Mutating a minibinder against a Rothia IrrE N-terminal-like domain

The target was the IrrE N-terminal-like domain-containing protein from Rothia.

Target sequence: MITSTTKDPYTLAEELGVPIVYRKLAGGLHVYWDGAKIIVDTHLSQTQERCAITHGLMHVIAGDEPYLHVLSSPSIEAKRDLQAAELLIDPAVFRKAATMYPDDGAKVARELGITNRLLNAWVRAHGVELIELDEVA

Starting minibinder: MEREKLALILLKLIEIVNKGKPFIGYSSDDENHPKYSEKSREKWREKAKNIPNMTKEELIKAISELLELEDEDIEN

Backbone model:
């Protein structure tokens, strides 16, 4: 088993031999895995793109069937969100950001360079009650 | 991936499109995402009837076409 310490999803994709391709995607979809490559929506911000690619790579690493994450249940998607957040979030950086902005989760996410979606997943799993992001935010 | 599994995937995706439901995968705010036009939903309903006759390559192409937007596919 290869233990990766890579925090950069673009480097991780290269290590896994997974090409990244950009297309305009339907239904608000940010990313999907087709069994050979990760297809990413062309209109994402840099932060959104980074998080979406990481989420897609978690499906690849888990050995999920191609296309199924588009049909996946919310619980499977929540697991892949958490895995992506675990890769991207350094707990020490989170602690500093949370101290700096104790009641502003959006600013914490910005300091971490991640989306509110992934920060929410991480916070829920780690039981951090100090900062809880609204579903809309 | 086997042809039969690809055929099932395409059929399920077409059902989601026809019901107007958002895709479950990693996506934006479900309430505000673009909706497929009725013309596009009709196109996919008709295509579903031909799934038994489609090759593996045709199925892969169809799945990609369904997941990738063209301007004419959008209701808004």
């Amino acid at each position: 088993m290869i233990t990766s310490t890579t925090k950069d999803p673009y480097t991780l994709a290269e290590e896994l031999g997974v090409p990244i391709v950009y297309r305009k995607l339907a239904g608000g979809l940010h990313v999907y895995w087709d069994g050979a490559k990760i297809i990413v929506d062309t209109h994402l911000s840099q932060t959104q793109e980074r998080c979406a690619i990481t989420h897609g790579l978690m499906h690849v690493i888990a050995g999920d069937e191609p296309y199924l994450h588009v049909l996946s249940s919310p619980s499977i998607e929540a697991k892949r969100d958490l895995q992506a957040a675990e890769l991207l979030i350094d707990p020490a950086v989170f602690r500093k950001a949370a101290t700096m902005y104790p009641d502003d989760g959006a600013k914490v996410a910005r300091e971490l360079g991640i989306t509110n979606r992934l920060l929410n997943a991480w916070v829920r799993a780690h039981g951090v009650e100090l900062i809880e992001l609204d579903e809309v935010a | 991936m086997e042809r039969e599994k690809l055929a099932l995937i395409l059929l399920k995706l077409i059902e989601i499109v026809n019901k107007g439901k958002p895709f479950i995968g990693y996506s934006s705010d479900d309430e505000n995402h673009p909706k497929y036009s009725e013309k596009s939903r009709e196109k996919w309903r008709e295509k579903a009837k031909n799934i038994p006759n489609m090759t593996k390559e045709e199925l892969i192409k169809a799945i990609s076409e369904l997941l990738e937007l063209e301007d004419e596919d959008i209701e808004n």

All structures were computed, and so was every judgment of whether a mutation strengthened, weakened or preserved binding.

Candidate 1 combined H33Y and E68I. Binder loop residue H33 lay against target G27 and G28, while E68 touched target R23 and hydrogen-bonded to target Y32. After both mutations the predicted affinity was higher, and this became the baseline. Y33 kept the glycine contacts, I68 kept R23 but lost the hydrogen bond, and binder S28 gained a hydrogen bond to the target G28 backbone. Neither mutation could be credited alone.

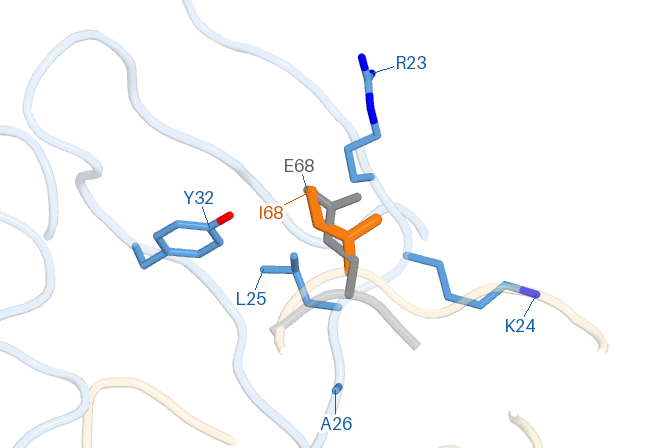
E68I near target R23 and Y32, with the old side chain gray, the new one orange and target residues blue. Throughout, dashed lines are the polar contacts of just the one model drawn; the text goes by what most predictions agree on, which may be fewer bonds.

Candidate 2 tried S64H in the binder's third helix, where serine grazed target Y32. The mutation was predicted to have essentially no effect on binding, so the baseline stayed. Histidine hydrogen-bonded to target Y32 and Y67 and touched D34, but these contacts may only have repaid the cost of desolvating polar groups.

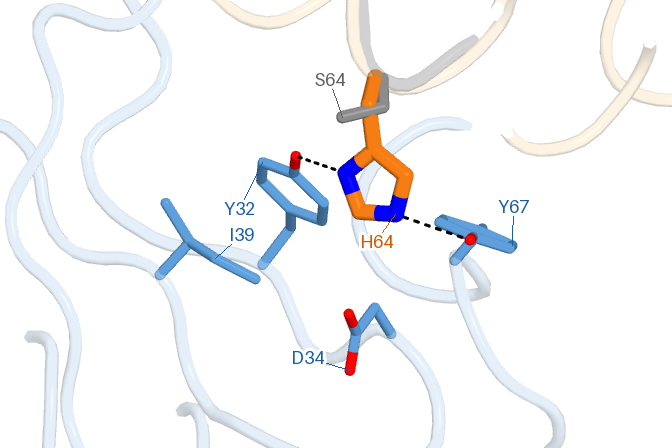
S64H with target Y32, D34 and Y67.

Candidate 3 paired S27P with I60K. Binder loop residue S27 brushed target G27 through H30 and R117, and I60, in the third helix, brushed target Y67. According to the structural model, the pair decreased binding, and it was dropped. Both new residues remained marginal contacts, but binder S28 lost hydrogen bonds to target G28 and H30. Proline may have distorted the loop, though lysine could also have contributed.

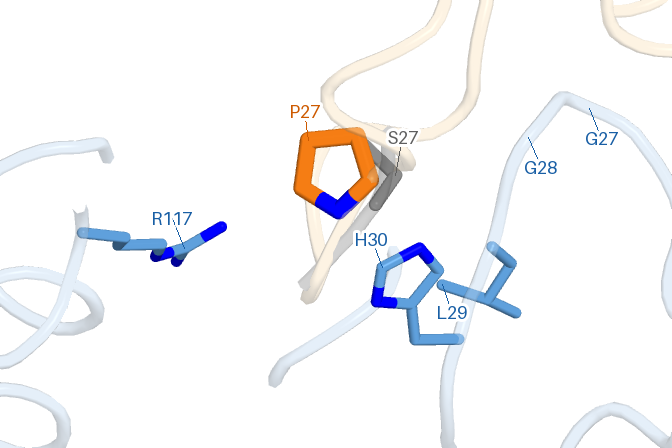
S27P beside target G27 through H30 and R117.

Candidate 4 carried L69F. This binder loop leucine made a backbone hydrogen bond with target K24 and rested against K24, L25 and A26. After the mutation, predicted affinity was about the same, and leucine stayed. Phenylalanine lost L25 but preserved the rest, suggesting that extra bulk offered nothing here.

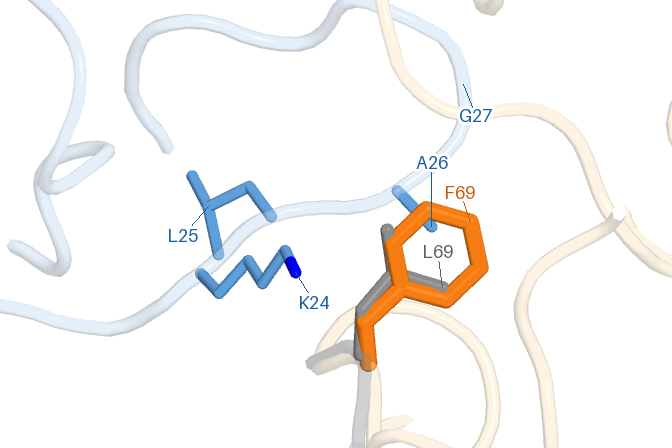
L69F alongside target K24, L25 and A26.

Candidate 5 introduced Y33F, where the binder's tyrosine covered target G27 and G28. The mutation was predicted to improve binding and joined the baseline. Phenylalanine covered the same glycines, and binder S27 gained contact with target L29. Glycines leave flat backbone accessible to a ring, and the hydroxyl was apparently unhelpful, although the contacts did not show why.

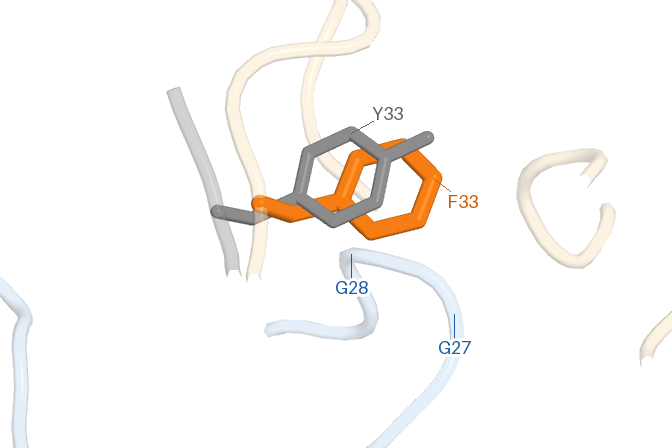
Y33F next to target G27 and G28.

Candidate 6 tested P34I, at a binder loop proline that only skimmed target G27. In the structural model, it decreased binding and was discarded. Isoleucine was equally peripheral, but binder S28 lost its hydrogen bond to the target G28 backbone. The proline probably helped shape the loop.

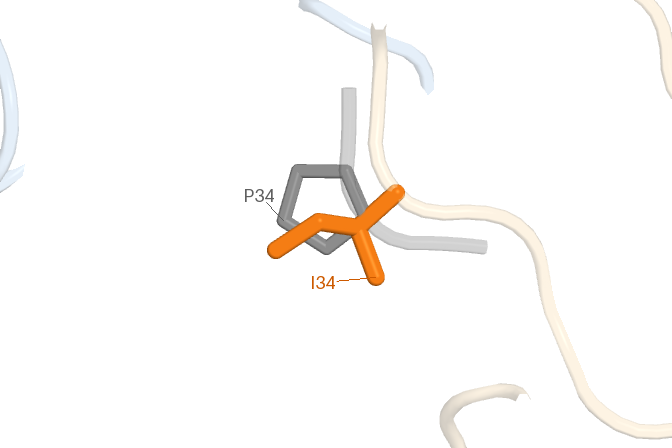
P34I, with no target residue close enough to be drawn.

Candidate 7 combined Y36F and L67V. Binder loop residue Y36 grazed target A26, while L67, in the third helix, made a backbone hydrogen bond with A26 and touched target Y32 and Y67. Afterward, predicted affinity was roughly unchanged, and neither was kept. F36 sat more firmly against A26, while V67 held the hydrogen bond and Y32 but lost Y67. Small gains and losses may have cancelled.

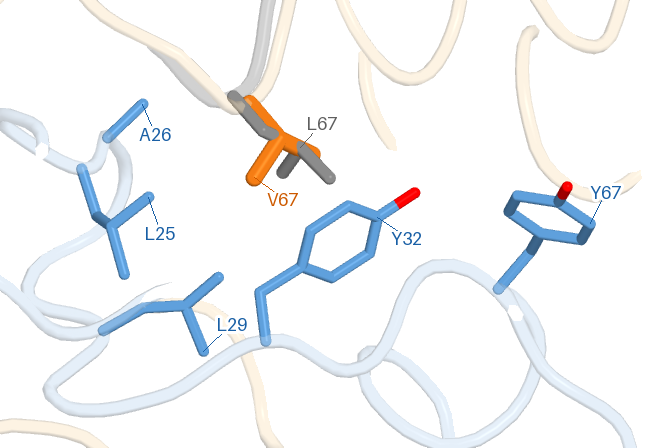
L67V near target A26, Y32 and Y67.

Candidate 8 paired Y26H with S64T. Binder loop residue Y26 nestled among target H30, V31, A52, H55 and R117, with a backbone hydrogen bond to H30, and binder S64 grazed target Y32. The pair was predicted to have little effect on binding, and the baseline stood. H26 retained those contacts and added hydrogen bonds to target H55, D81 and R117, while T64 remained peripheral. This partly polar pocket seemed to accept either ring.

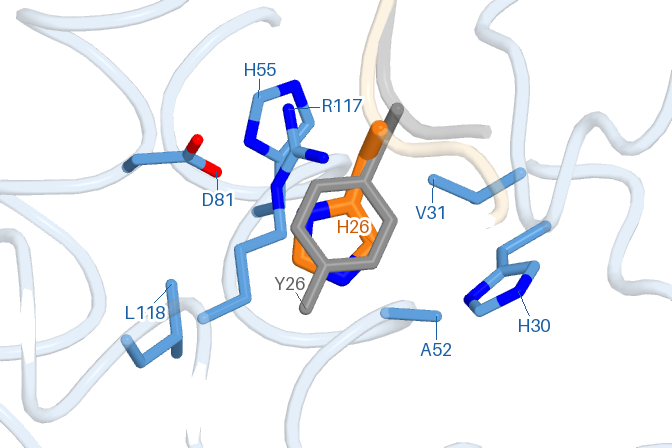
Y26H among target H30, V31, A52, H55, D81 and R117.

Candidate 9 tried K21V, at a binder loop lysine with only slight contact to target G27. According to the model, the mutation decreased binding, so it was dropped. Valine made no steady contact. So small a loss explained little, though a beta-branched residue may have suited the loop poorly.

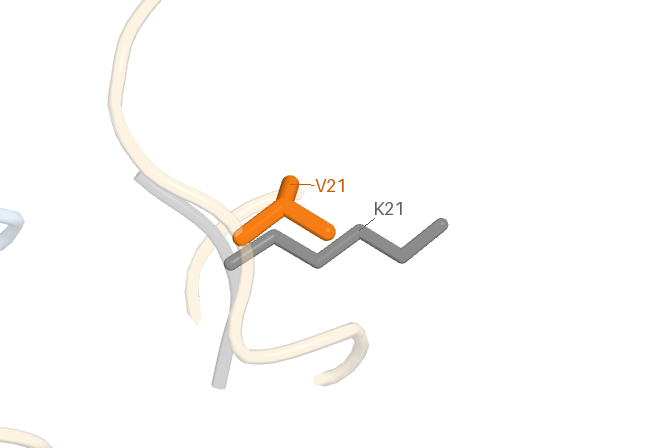
K21V, with no target residue near enough to appear.

Candidate 10 carried P22V, where the binder's loop proline brushed target G27. After this mutation, predicted affinity was far lower, and proline stayed. Valine brushed G27 too, so the contacts gave no explanation. Proline restricts the backbone and may have held the following loop in its binding shape.

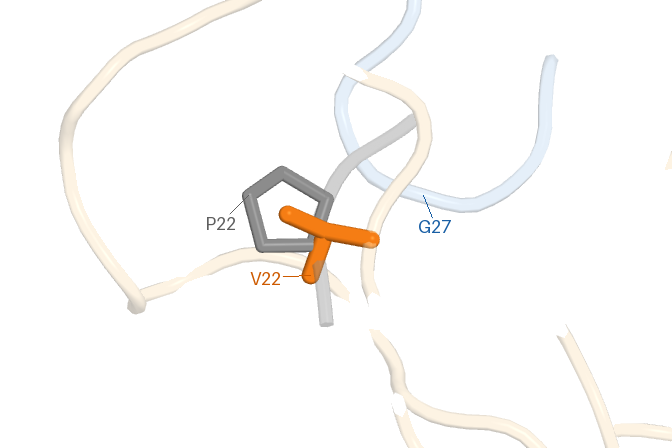
P22V near target G27.

Candidate 11 combined P22I and Y26F, changing the binder proline beside target G27 and the tyrosine in the pocket around target H55. The pair was predicted to weaken binding greatly and was discarded. I22 leaned on G27, and F26 kept the pocket contacts and added target C51. However, binder F23 and S28 lost hydrogen bonds to the backbone of target G27 and G28, respectively. Given P22V, losing proline could have sufficed, leaving the effect of Y26F unresolved.

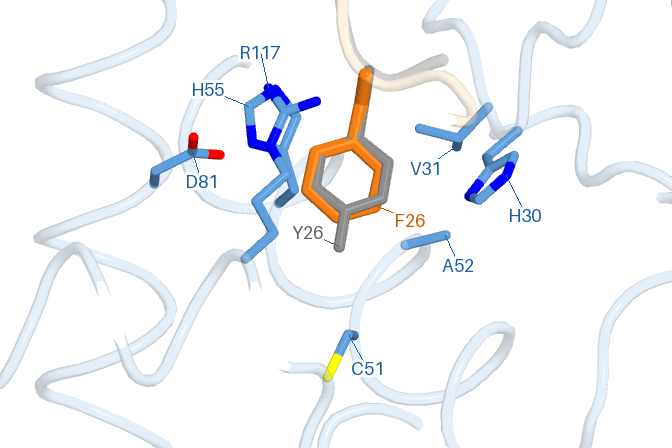
Y26F among target H30, V31, C51, A52, H55 and R117.

Candidate 12 tested Y26R alone, replacing the binder ring that lay between target H30, V31, A52, H55 and R117. In the structural model, binding decreased sharply, and tyrosine stayed. Arginine touched only target G28, forfeiting the pocket and the backbone hydrogen bond to H30. A flexible cation probably fitted poorly beside target R117 where a neutral ring had sat.

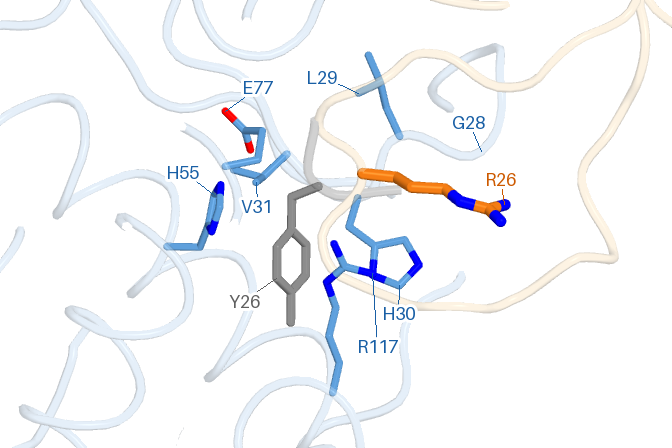
Y26R with target G28, H30, V31, H55 and R117.

Candidate 13 introduced I74L in the binder's C-terminal loop, where isoleucine grazed target K24. After the swap, predicted affinity was lower, and it was dropped. Leucine made no steady contact. Side-chain shape may have mattered, but that faint contact hardly explained the result.

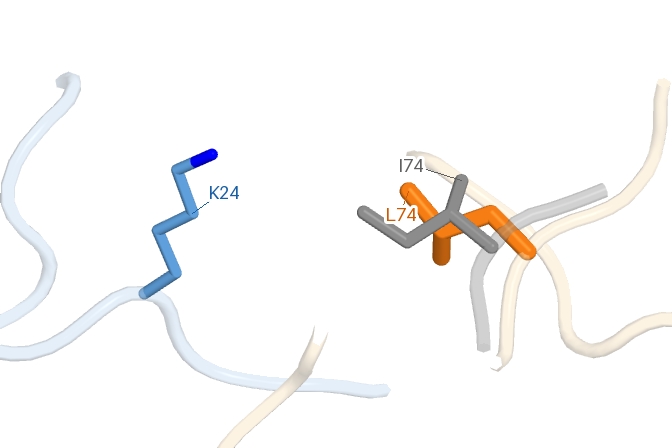
I74L near target K24.

Candidate 14 paired P22L with L69R. Binder P22 skimmed target G27, and binder L69 lay along target K24 through A26. Together they were predicted to weaken binding greatly, and the baseline stayed. L22 still skimmed G27, R69 kept the backbone hydrogen bond to K24 but lost L25, and binder S28 lost a hydrogen bond to target G28. The missing proline was again a likely cause, although arginine beside K24 might have added repulsion.

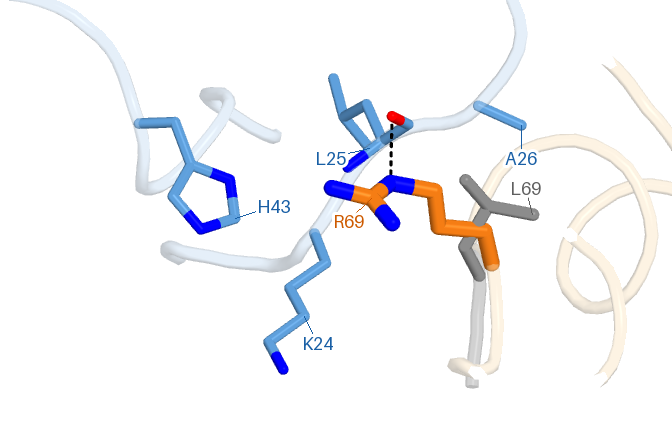
L69R alongside target K24, L25 and A26.

Candidate 15 carried F23N. This binder loop phenylalanine covered target A26, G27 and L29 and made a backbone hydrogen bond with G27. According to the model, the mutation decreased binding, and it was discarded. Asparagine had no steady contact, although binder I24 and G25 picked up target L29 and V70, respectively. A small polar side chain probably could not replace the ring on this nonpolar patch.

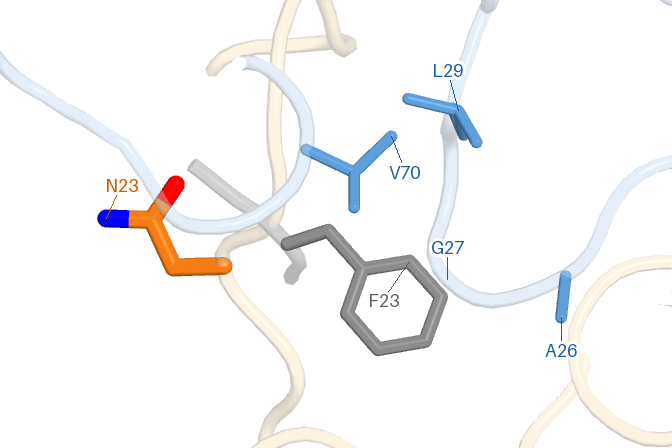
F23N near target A26, G27 and L29.

Candidate 16 tried I16R in the binder's first helix, where isoleucine had no steady target contact. After the mutation, predicted affinity was higher, and it entered the baseline. Arginine made no steady contact either, so the interface offered no explanation. Better helix propensity or longer-range electrostatics were possibilities.

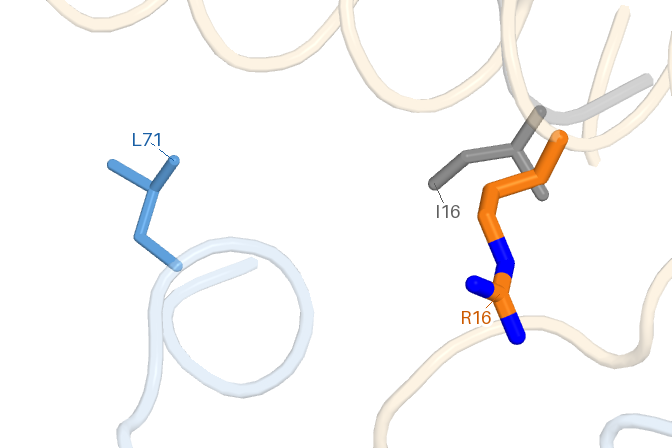
I16R with target L71.

Candidate 17 tested L6Q, also in the binder's first helix, where leucine rested against target Y67. It was predicted to have essentially no effect on binding and was not kept. Glutamine lost that contact, and binder M1 and I9 lost some packing, while binder S64 gained a hydrogen bond to target Y67. The leucine's contact seemed dispensable, or else was compensated.

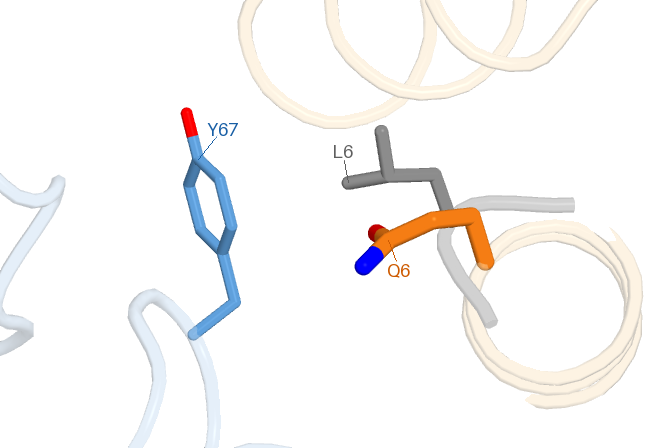
L6Q beside target Y67.

Candidate 18 combined Y36R and L67M. Binder Y36 grazed target A26, and binder L67 hydrogen-bonded to A26 through its backbone and touched target Y32 and Y67. In the structural model, the pair decreased binding and was dropped. R36 remained marginal, M67 exchanged Y67 for target L29, and binder F23 lost L29. Methionine may have crowded F23, but the two mutations were not separated.

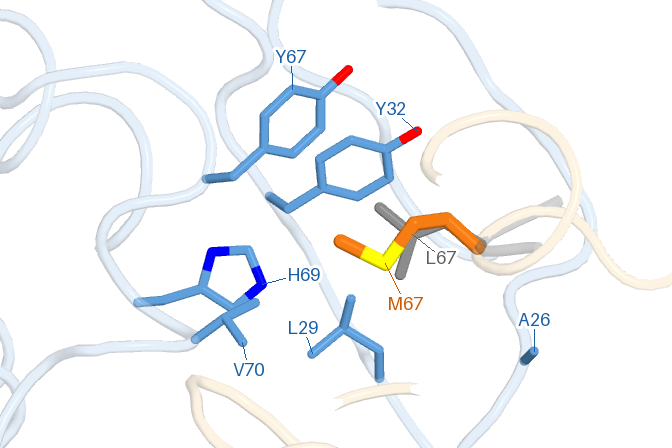
L67M among target A26, L29, Y32 and Y67.

The best design overall was candidate 16, carrying I16R, H33F and E68I. It was predicted to bind far better than the starting design, with a confidently modelled interface.

Final sequence: MEREKLALILLKLIERVNKGKPFIGYSSDDENFPKYSEKSREKWREKAKNIPNMTKEELIKAISELLILEDEDIEN

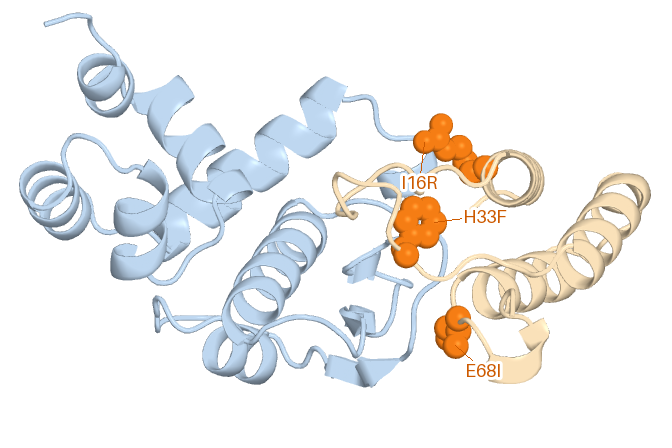
The final complex, with the target pale blue, the binder pale orange and side chains that differ from the start as orange spheres.

The predictions favored a well-shaped binder loop along target A26 through H30, with nonpolar rings at binder 23 and 33, and S28 hydrogen-bonding to target G28 and H30. Binder 26 needed to fill the pocket around target H55, which tyrosine or histidine did and arginine did not. Binder L67 and L69 supplied backbone hydrogen bonds to target A26 and K24 and tolerated some nonpolar substitutions. The final model also had a nonpolar face of the binder's first helix against target Y67, V70 and L71, and salt bridges from binder K5 and D71 to target E65 and K24.

The predictions also favored arginine at binder 16 and retaining K21, P34, I74 and especially P22, despite their scant contacts. They argued against a small polar residue at binder 23, a long cation at 26, and assuming that extra hydrogen bonds alone would tighten binding.